Biochemist: An arginine sits in a loop near the start of our target, a MazF family transcriptional regulator from a marine sediment metagenome, at a site otherwise largely formed by helix.

The target sequence is MELRRGHIISINKKEWQHSKSKPYRPALVVIEGKGEYTIAAPITHVKKRNKYCIEIHSPDDLVEGSLKYKVSYIKVNDTQPISNKSIRKIIGRINQEKIKEVLTILDEILEKKLIK

The starting nanobody is EVQLVESGGGLVQPGGSLRLSCAASGVTSSDSPMGWFRQAPGKGREFVATHRENEYGVRTNYADSVKGRFTISRDNAGNSVYLQMNSLRAEDTAVYYCLFVYPPDLFTPDAIKYWGQGTQVTVSS

Predicted structure:
Amino acid sequence: MELRRGHIISINKKEWQHSKSKPYRPALVVIEGKGEYTIAAPITHVKKRNKYCIEIHSPDDLVEGSLKYKVSYIKVNDTQPISNKSIRKIIGRINQEKIKEVLTILDEILEKKLIK
Amino acid sequence: EVQLVESGGGLVQPGGSLRLSCAASGVTSSDSPMGWFRQAPGKGREFVATHRENEYGVRTNYADSVKGRFTISRDNAGNSVYLQMNSLRAEDTAVYYCLFVYPPDLFTPDAIKYWGQGTQVTVSS
Repeated sequence: MELRRGHIISINKKEWQHSKSKPYRPALVVIEGKGEYTIAAPITHVKKRNKYCIEIHSPDDLVEGSLKYKVSYIKVNDTQPISNKSIRKIIGRINQEKIKEVLTILDEILEKKLIK
Repeated sequence: EVQLVESGGGLVQPGGSLRLSCAASGVTSSDSPMGWFRQAPGKGREFVATHRENEYGVRTNYADSVKGRFTISRDNAGNSVYLQMNSLRAEDTAVYYCLFVYPPDLFTPDAIKYWGQGTQVTVSS
């Protein structure tokens, strides 16, 4: 499986939290990892008012695949390393404009970490 | 193991220019953010600039206090980052540290774990 930035992947939900529910959730590949990990942001259908969450529309913002819901949210502020073993499959890919939007928010988050 | 070495600091008059360099070793990806922060005596750490480059382009960010005066750049291999500092002011006096963010650490509490020994910049008449 060759992962690239912008891929939407299905991952084991246990990697995000302790959960007894269905094991798989969508996530966005933000930085393809080298070795054992990929850097990914969770995708949720639950509306988020956080400025670090990006609204995406299926299929308008996708170049491939689909999401279950017409409107979903990328939680860029919850981006984290995930084990490559937790990745089930690629289910889609967001377009270049949405990738640029995600990367802009990542840079803002990094800037805020440095201000302290 | 990542190692960072800053250079290019010195004493300069207000309005002058300096170019800082940071050589990195042990870095395996140019996609990782690199940049600069500074610390003046008795003050906390202050963000200066960051640079990230990938297949979608180059992204740079600057603190408002240096925007328009400082320019960050990175060599093609991504192992060195530079800070061109123009129109220097007394308040730019600080030790300047090169930083590197290892991608697995990017959103951990200690994302910025790698920085060098620093290089002193003193702006004085």

Structural biologist: That arginine is target R5, numbering each chain sequentially rather than by an antibody scheme. All structures and outcomes here are computed, not measured. Each round edits the binder and is compared with the parent, the best design so far.

Biochemist: First is Y56->F in CDR2, where the tyrosine rests on target I99 and L103. Does it outperform the parent?

Structural biologist: Yes, by a wide predicted margin, and it becomes the parent. F56 keeps both contacts and adds target Q96 and K100, while the pose shifts and CDR3 gains target I31, I39 and L110. Losing the hydroxyl probably suits this largely nonpolar patch.

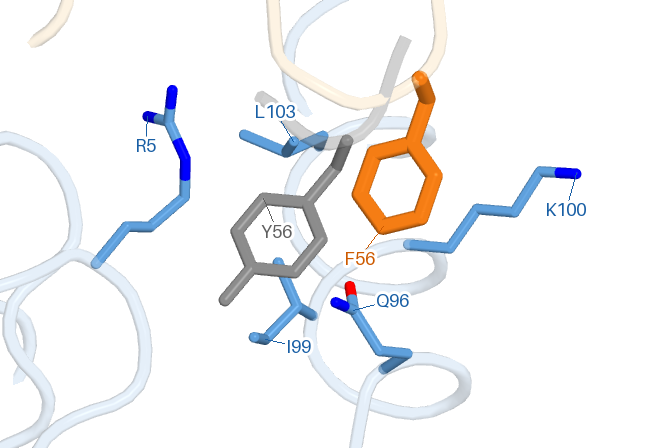
Y56->F beside target I99 and L103, with the old side chain gray, the new one orange and target residues blue. Each close-up shows one of several predicted models, with close polar atoms joined by dashes; the text counts only contacts that most of the models share.

Biochemist: D31->E alters a CDR1 salt bridge to target R5. True or false: variant and parent bind about equally?

Structural biologist: False; predicted binding is worse. The bridge survives, and although binder F107 leaves target Y52, the contacts offer no clear explanation.

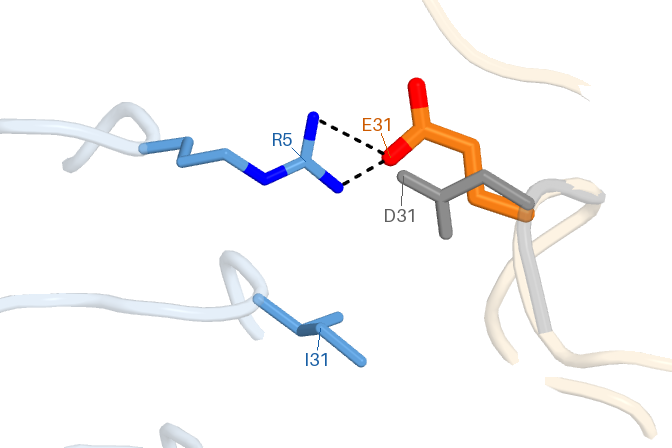
D31->E with target R5 and I31.

Biochemist: Take T28->S + F56->Y. T28 in CDR1 grazes target K34, and F56 covers its helical patch. Positive, negative or null for affinity?

Structural biologist: Negative, the prediction says. S28 has no steady contact, the pose shifts, and Y56 retains only target L103. That fits a preference for phenylalanine, though the serine may contribute.

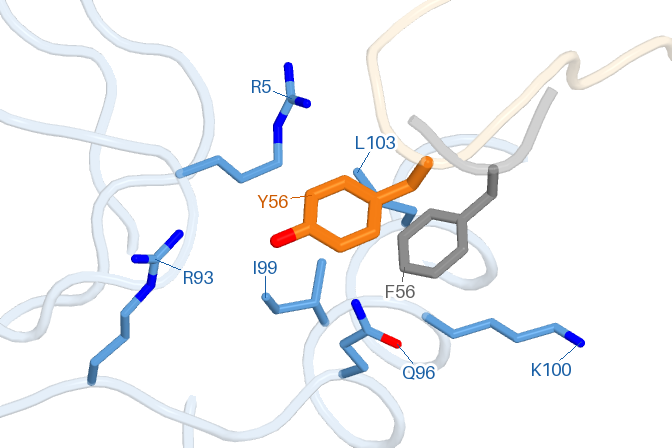
F56->Y near target Q96, I99, K100 and L103.

Biochemist: In S29->T + F107->P, S29 brushes target I31, while F107 in CDR3 lies against target Y52, V76, N77, L106 and I109. How would you characterise the outcome?

Structural biologist: Impaired binding, as modelled. T29 makes no lasting contact and P107 only skims target K113. Proline probably cannot fill the space the ring occupied.

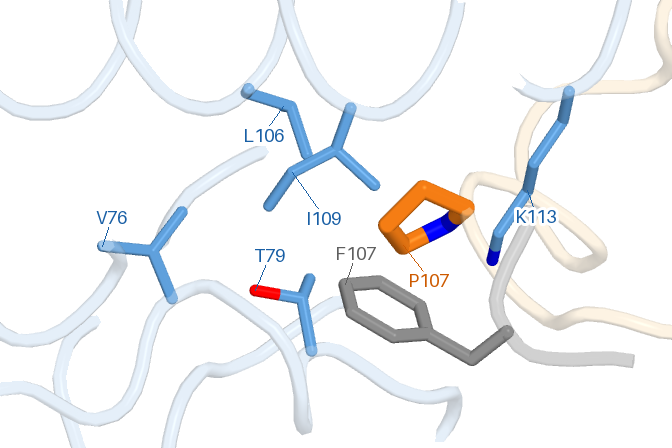
F107->P near target V76, L106, I109 and K113.

Biochemist: P104->L + F107->W + T108->S all fall in CDR3. P104 touches target I39 and T79 through P81, F107 has those same partners, and T108 hydrogen-bonds to the target K113 backbone. What is the consequence?

Structural biologist: Greatly reduced predicted binding. The pose shifts, L104 keeps only target I39, and S108 loses the hydrogen bond. W107 does find nonpolar partners, including target I31 and L110, so the extra bulk may be displacing the loop rather than failing to pack.

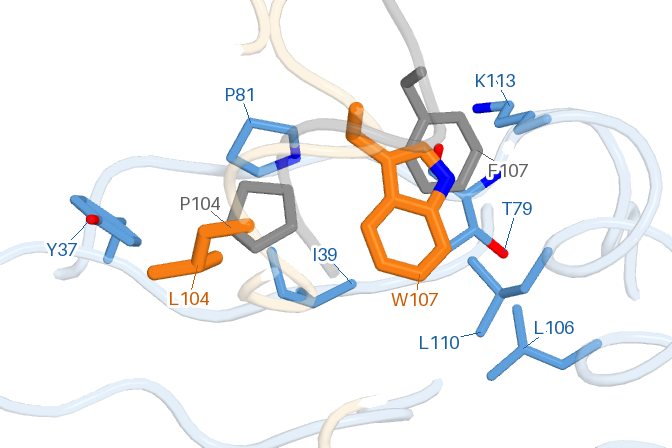
F107->W + P104->L among target I39, T79, P81 and L110.

Biochemist: D31->I replaces the acid paired with target R5. Does that weaken or strengthen the association?

Structural biologist: It is predicted to weaken it. The isoleucine has no steady partner and the binder adopts a different pose, suggesting that the charge pair helps orient it.

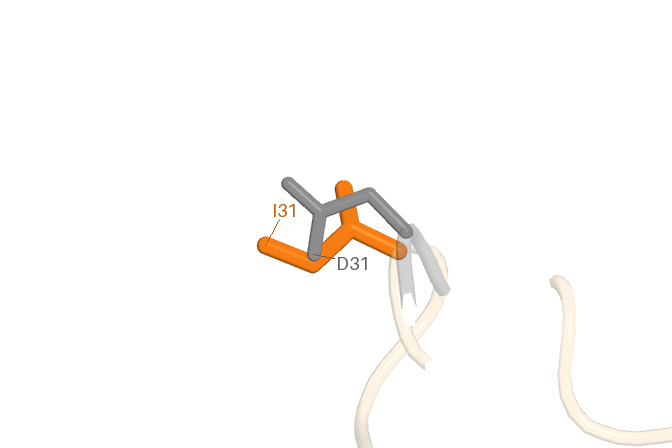
D31->I, with no target residue close enough to be drawn.

Biochemist: Next is S29->E + R52->G + F107->L. S29 grazes target I31, R52 in CDR2 forms a salt bridge with target D107, and F107 sits by target L106 and I109. Does this outperform the parent?

Structural biologist: No, it is predicted to underperform badly, and no reliable pose emerges. Removing both a charge pair and an aromatic ring could be responsible, but the edits cannot be separated.

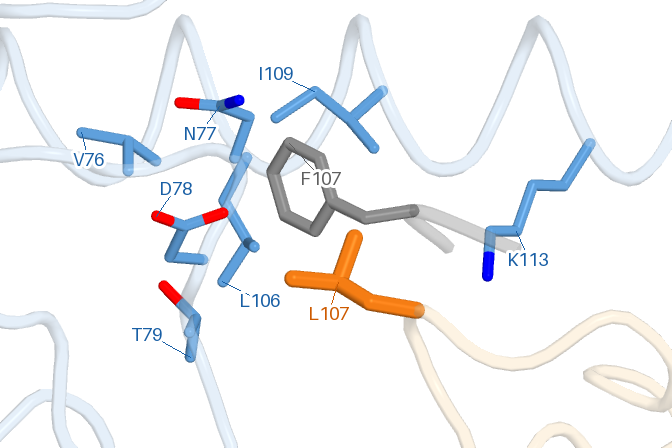
F107->L near target V76, L106 and I109.

Biochemist: Consider P33->I + P104->A + K113->R. P33 in CDR1 touches target L110, P104 meets target I39 and T79 through P81, and binder K113 in CDR3 has no steady partner. About equal to the parent, true or false?

Structural biologist: False; it is predicted to bind better, and all three edits carry forward. In a shifted pose, I33 brushes target L114 and A104 keeps target I39. R113 lies against target L114 and hydrogen-bonds to the backbone of target K113 and L114. Arginine plausibly suits the exposed carbonyls at a helix end, though the credit is shared.

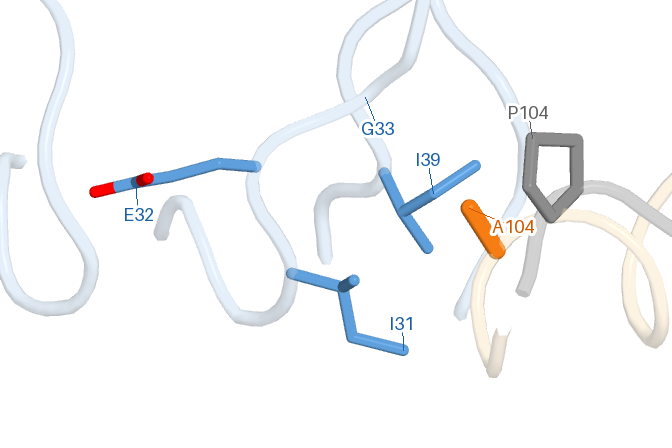
P104->A with target I31, E32, G33 and I39.

Biochemist: For Y102->N + F107->I, Y102 in CDR3 leans on target K34, and F107 now spans target I31, I39, T79, L106, I109, L110 and K113. How do you rate it?

Structural biologist: Most likely negative for predicted affinity. N102 hardly reaches target K34, and I107 touches target I39, T79, Q80 and L110 but loses L106 and I109. The smaller side chains probably cover this surface less well.

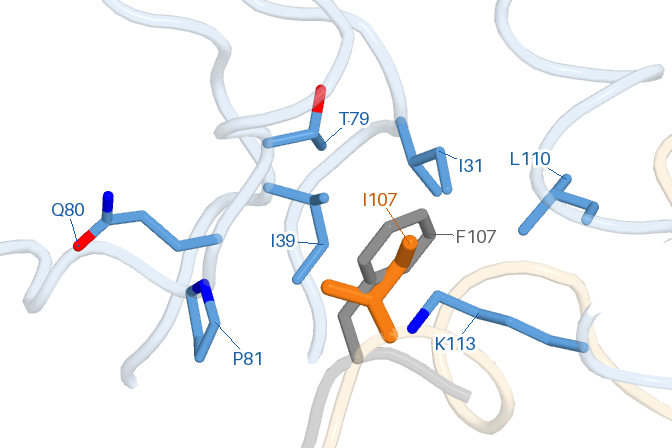
F107->I among target I39, T79, Q80 and L110.

Biochemist: In R59->L + L106->I, R59 in CDR2 touches target D107 and pairs with target E111. Binder L106 in CDR3 rests on target L110, K113 and L114. What is the outcome?

Structural biologist: Modelled binding is impaired. I106 keeps those partners, while L59 retains target D107 but forfeits the salt bridge. Framework N61 gains a hydrogen bond to target E111, which apparently does not compensate.

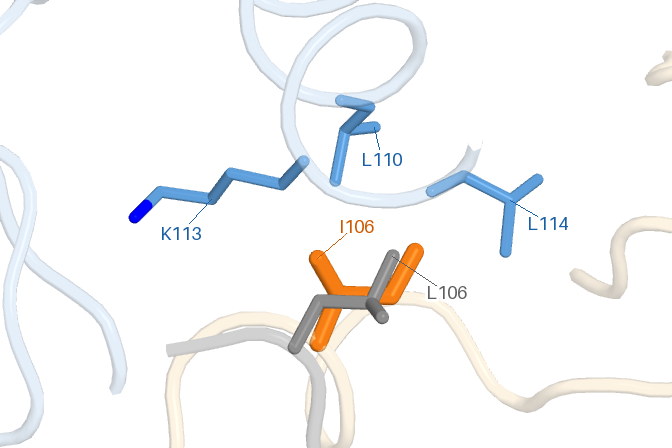
L106->I against target L110, K113 and L114.

Biochemist: Y102->V + L106->I changes the binder residues on target K34 and on target L110, K113 and L114. Can you summarise the effect?

Structural biologist: Sharply reduced binding is expected. V102 has no stable contact, I106 loses target L114, and binder P103 and A104 lose their nonpolar partners. The tyrosine may help support the whole loop, though neither edit is isolated.

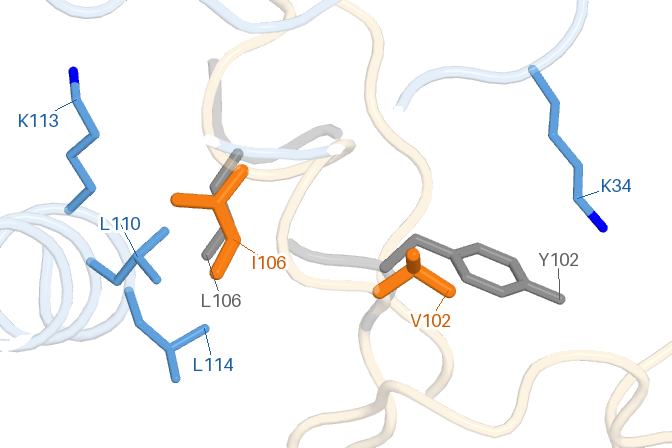
L106->I + Y102->V with target K34, L110, K113 and L114.

Biochemist: With N54->H + T108->L, N54 in CDR2 just reaches target R5, and T108 now has no steady partner. Weaker or stronger?

Structural biologist: Stronger in the prediction, making this the parent. H54 settles on target L103 and L108 on target P81. Both plausibly turn little-used positions into packing at the edges of the site.

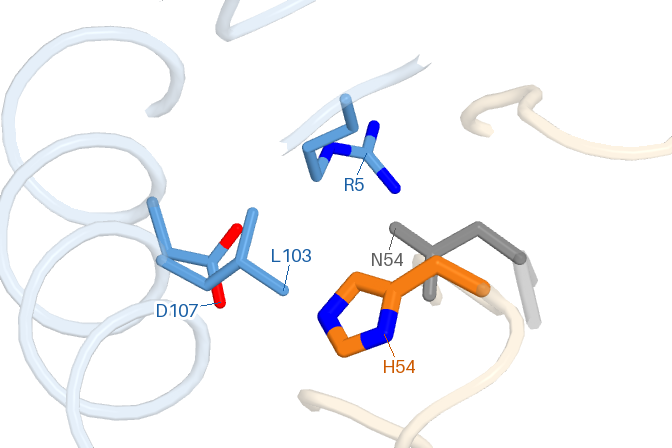
N54->H near target R5, L103 and D107.

Biochemist: Now R59->N + V101->M + R113->F. R59 pairs with target E111, V101 in CDR3 touches target L114, and R113 bonds to the target backbone there. Does it beat the parent?

Structural biologist: No, it is predicted to underperform. N59 still touches target D107 without the bridge, and M101 and F113 only graze target L114. Losing both arginines' polar interactions is a likely cost.

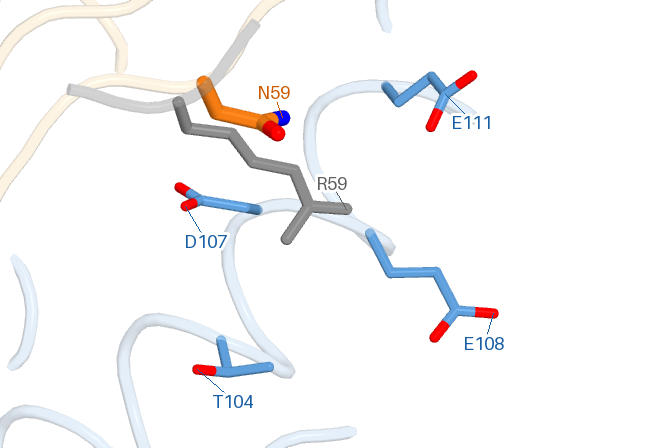
R59->N near target D107 and E111.

Biochemist: In D31->E + P103->V, D31 pairs with target R5 but lies near the like-charged target E32, and P103 in CDR3 touches target L110. About equal, true or false?

Structural biologist: True, as computed, so the parent stays. E31 keeps the bridge, and V103 adds target I31 to L110. Glutamate alone fared worse earlier, so the valine or the changed parent may offset it.

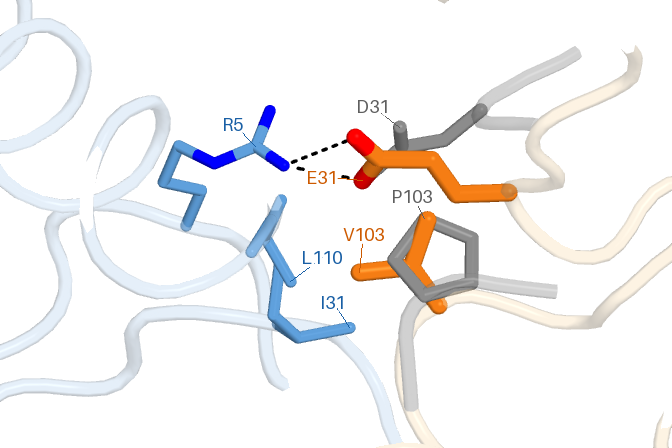
P103->V + D31->E with target R5, I31 and L110.

Biochemist: Take F56->Y + A104->P + F107->L. F56 covers target Q96, I99, K100 and L103, A104 touches target K34 and I39, and F107 spans its broad patch. Positive, negative or null?

Structural biologist: Strongly negative, by prediction. Y56 keeps its partners and even hydrogen-bonds to target Q96, while P104 trades target K34 for I31. L107 retains only target L110 and K113, making the lost ring a plausible, unproven cause.

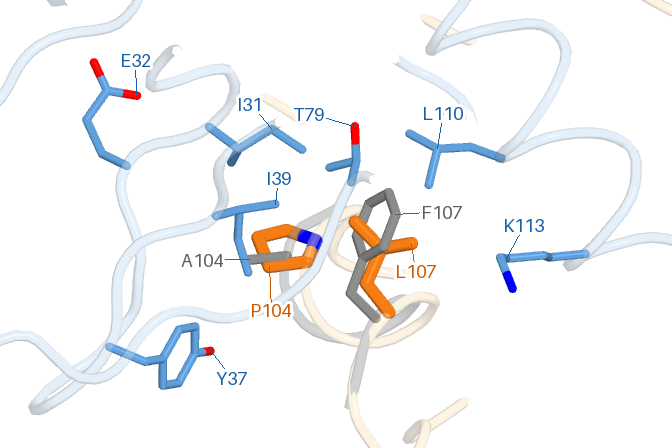
F107->L + A104->P near target I31, I39, L110 and K113.

Biochemist: H54->F + A104->Y alters the residues on target L103 and on target K34 and I39. How does binding fare?

Structural biologist: It is severely impaired in the model. F54 stays on target L103, and Y104 adds packing and hydrogen bonds to the backbone of target K34 and Y37. Yet binder E55 and R59 lose their bridges to target R5 and E111. Bulk at 104 may gain local contacts by disturbing distant ones.

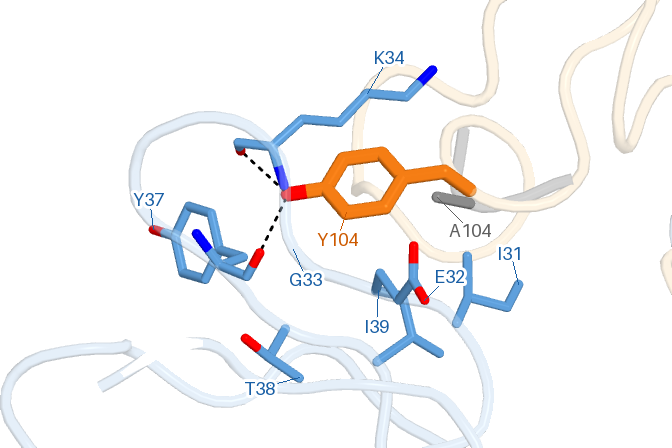
A104->Y among target I31, K34, Y37 and I39.

Biochemist: Which design is best overall?

Structural biologist: The one carrying P33->I + N54->H + Y56->F + P104->A + T108->L + K113->R. It has a confident modelled interface and is predicted to bind far better than the start.

Its sequence is EVQLVESGGGLVQPGGSLRLSCAASGVTSSDSIMGWFRQAPGKGREFVATHREHEFGVRTNYADSVKGRFTISRDNAGNSVYLQMNSLRAEDTAVYYCLFVYPADLFLPDAIRYWGQGTQVTVSS

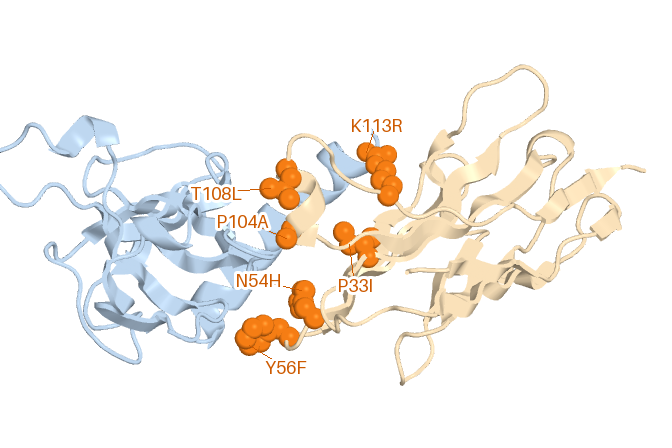
The final complex, target pale blue and binder pale orange, with side chains that differ from the start as orange spheres.

Biochemist: What does this target want from a binder?

Structural biologist: The predictions favor nonpolar packing bordered by charge pairs. Binder F56 covers target I99 and L103, F107 spans target I31, I39, L106 and L110, and binder L106 meets target L114. Acids at binder 31 and 55 suit target R5, while arginines at 52 and 59 suit target D107 and E111. Arginine at binder 113, alanine at 104, histidine at 54 and leucine at 108 are also favored, though each arrives with other edits.

The predictions argue against tyrosine at 56 and against removing the acid at 31. With less certainty, since those edits come in groups, they disfavor replacing F107 or Y102, removing the arginines, and putting bulk at 104.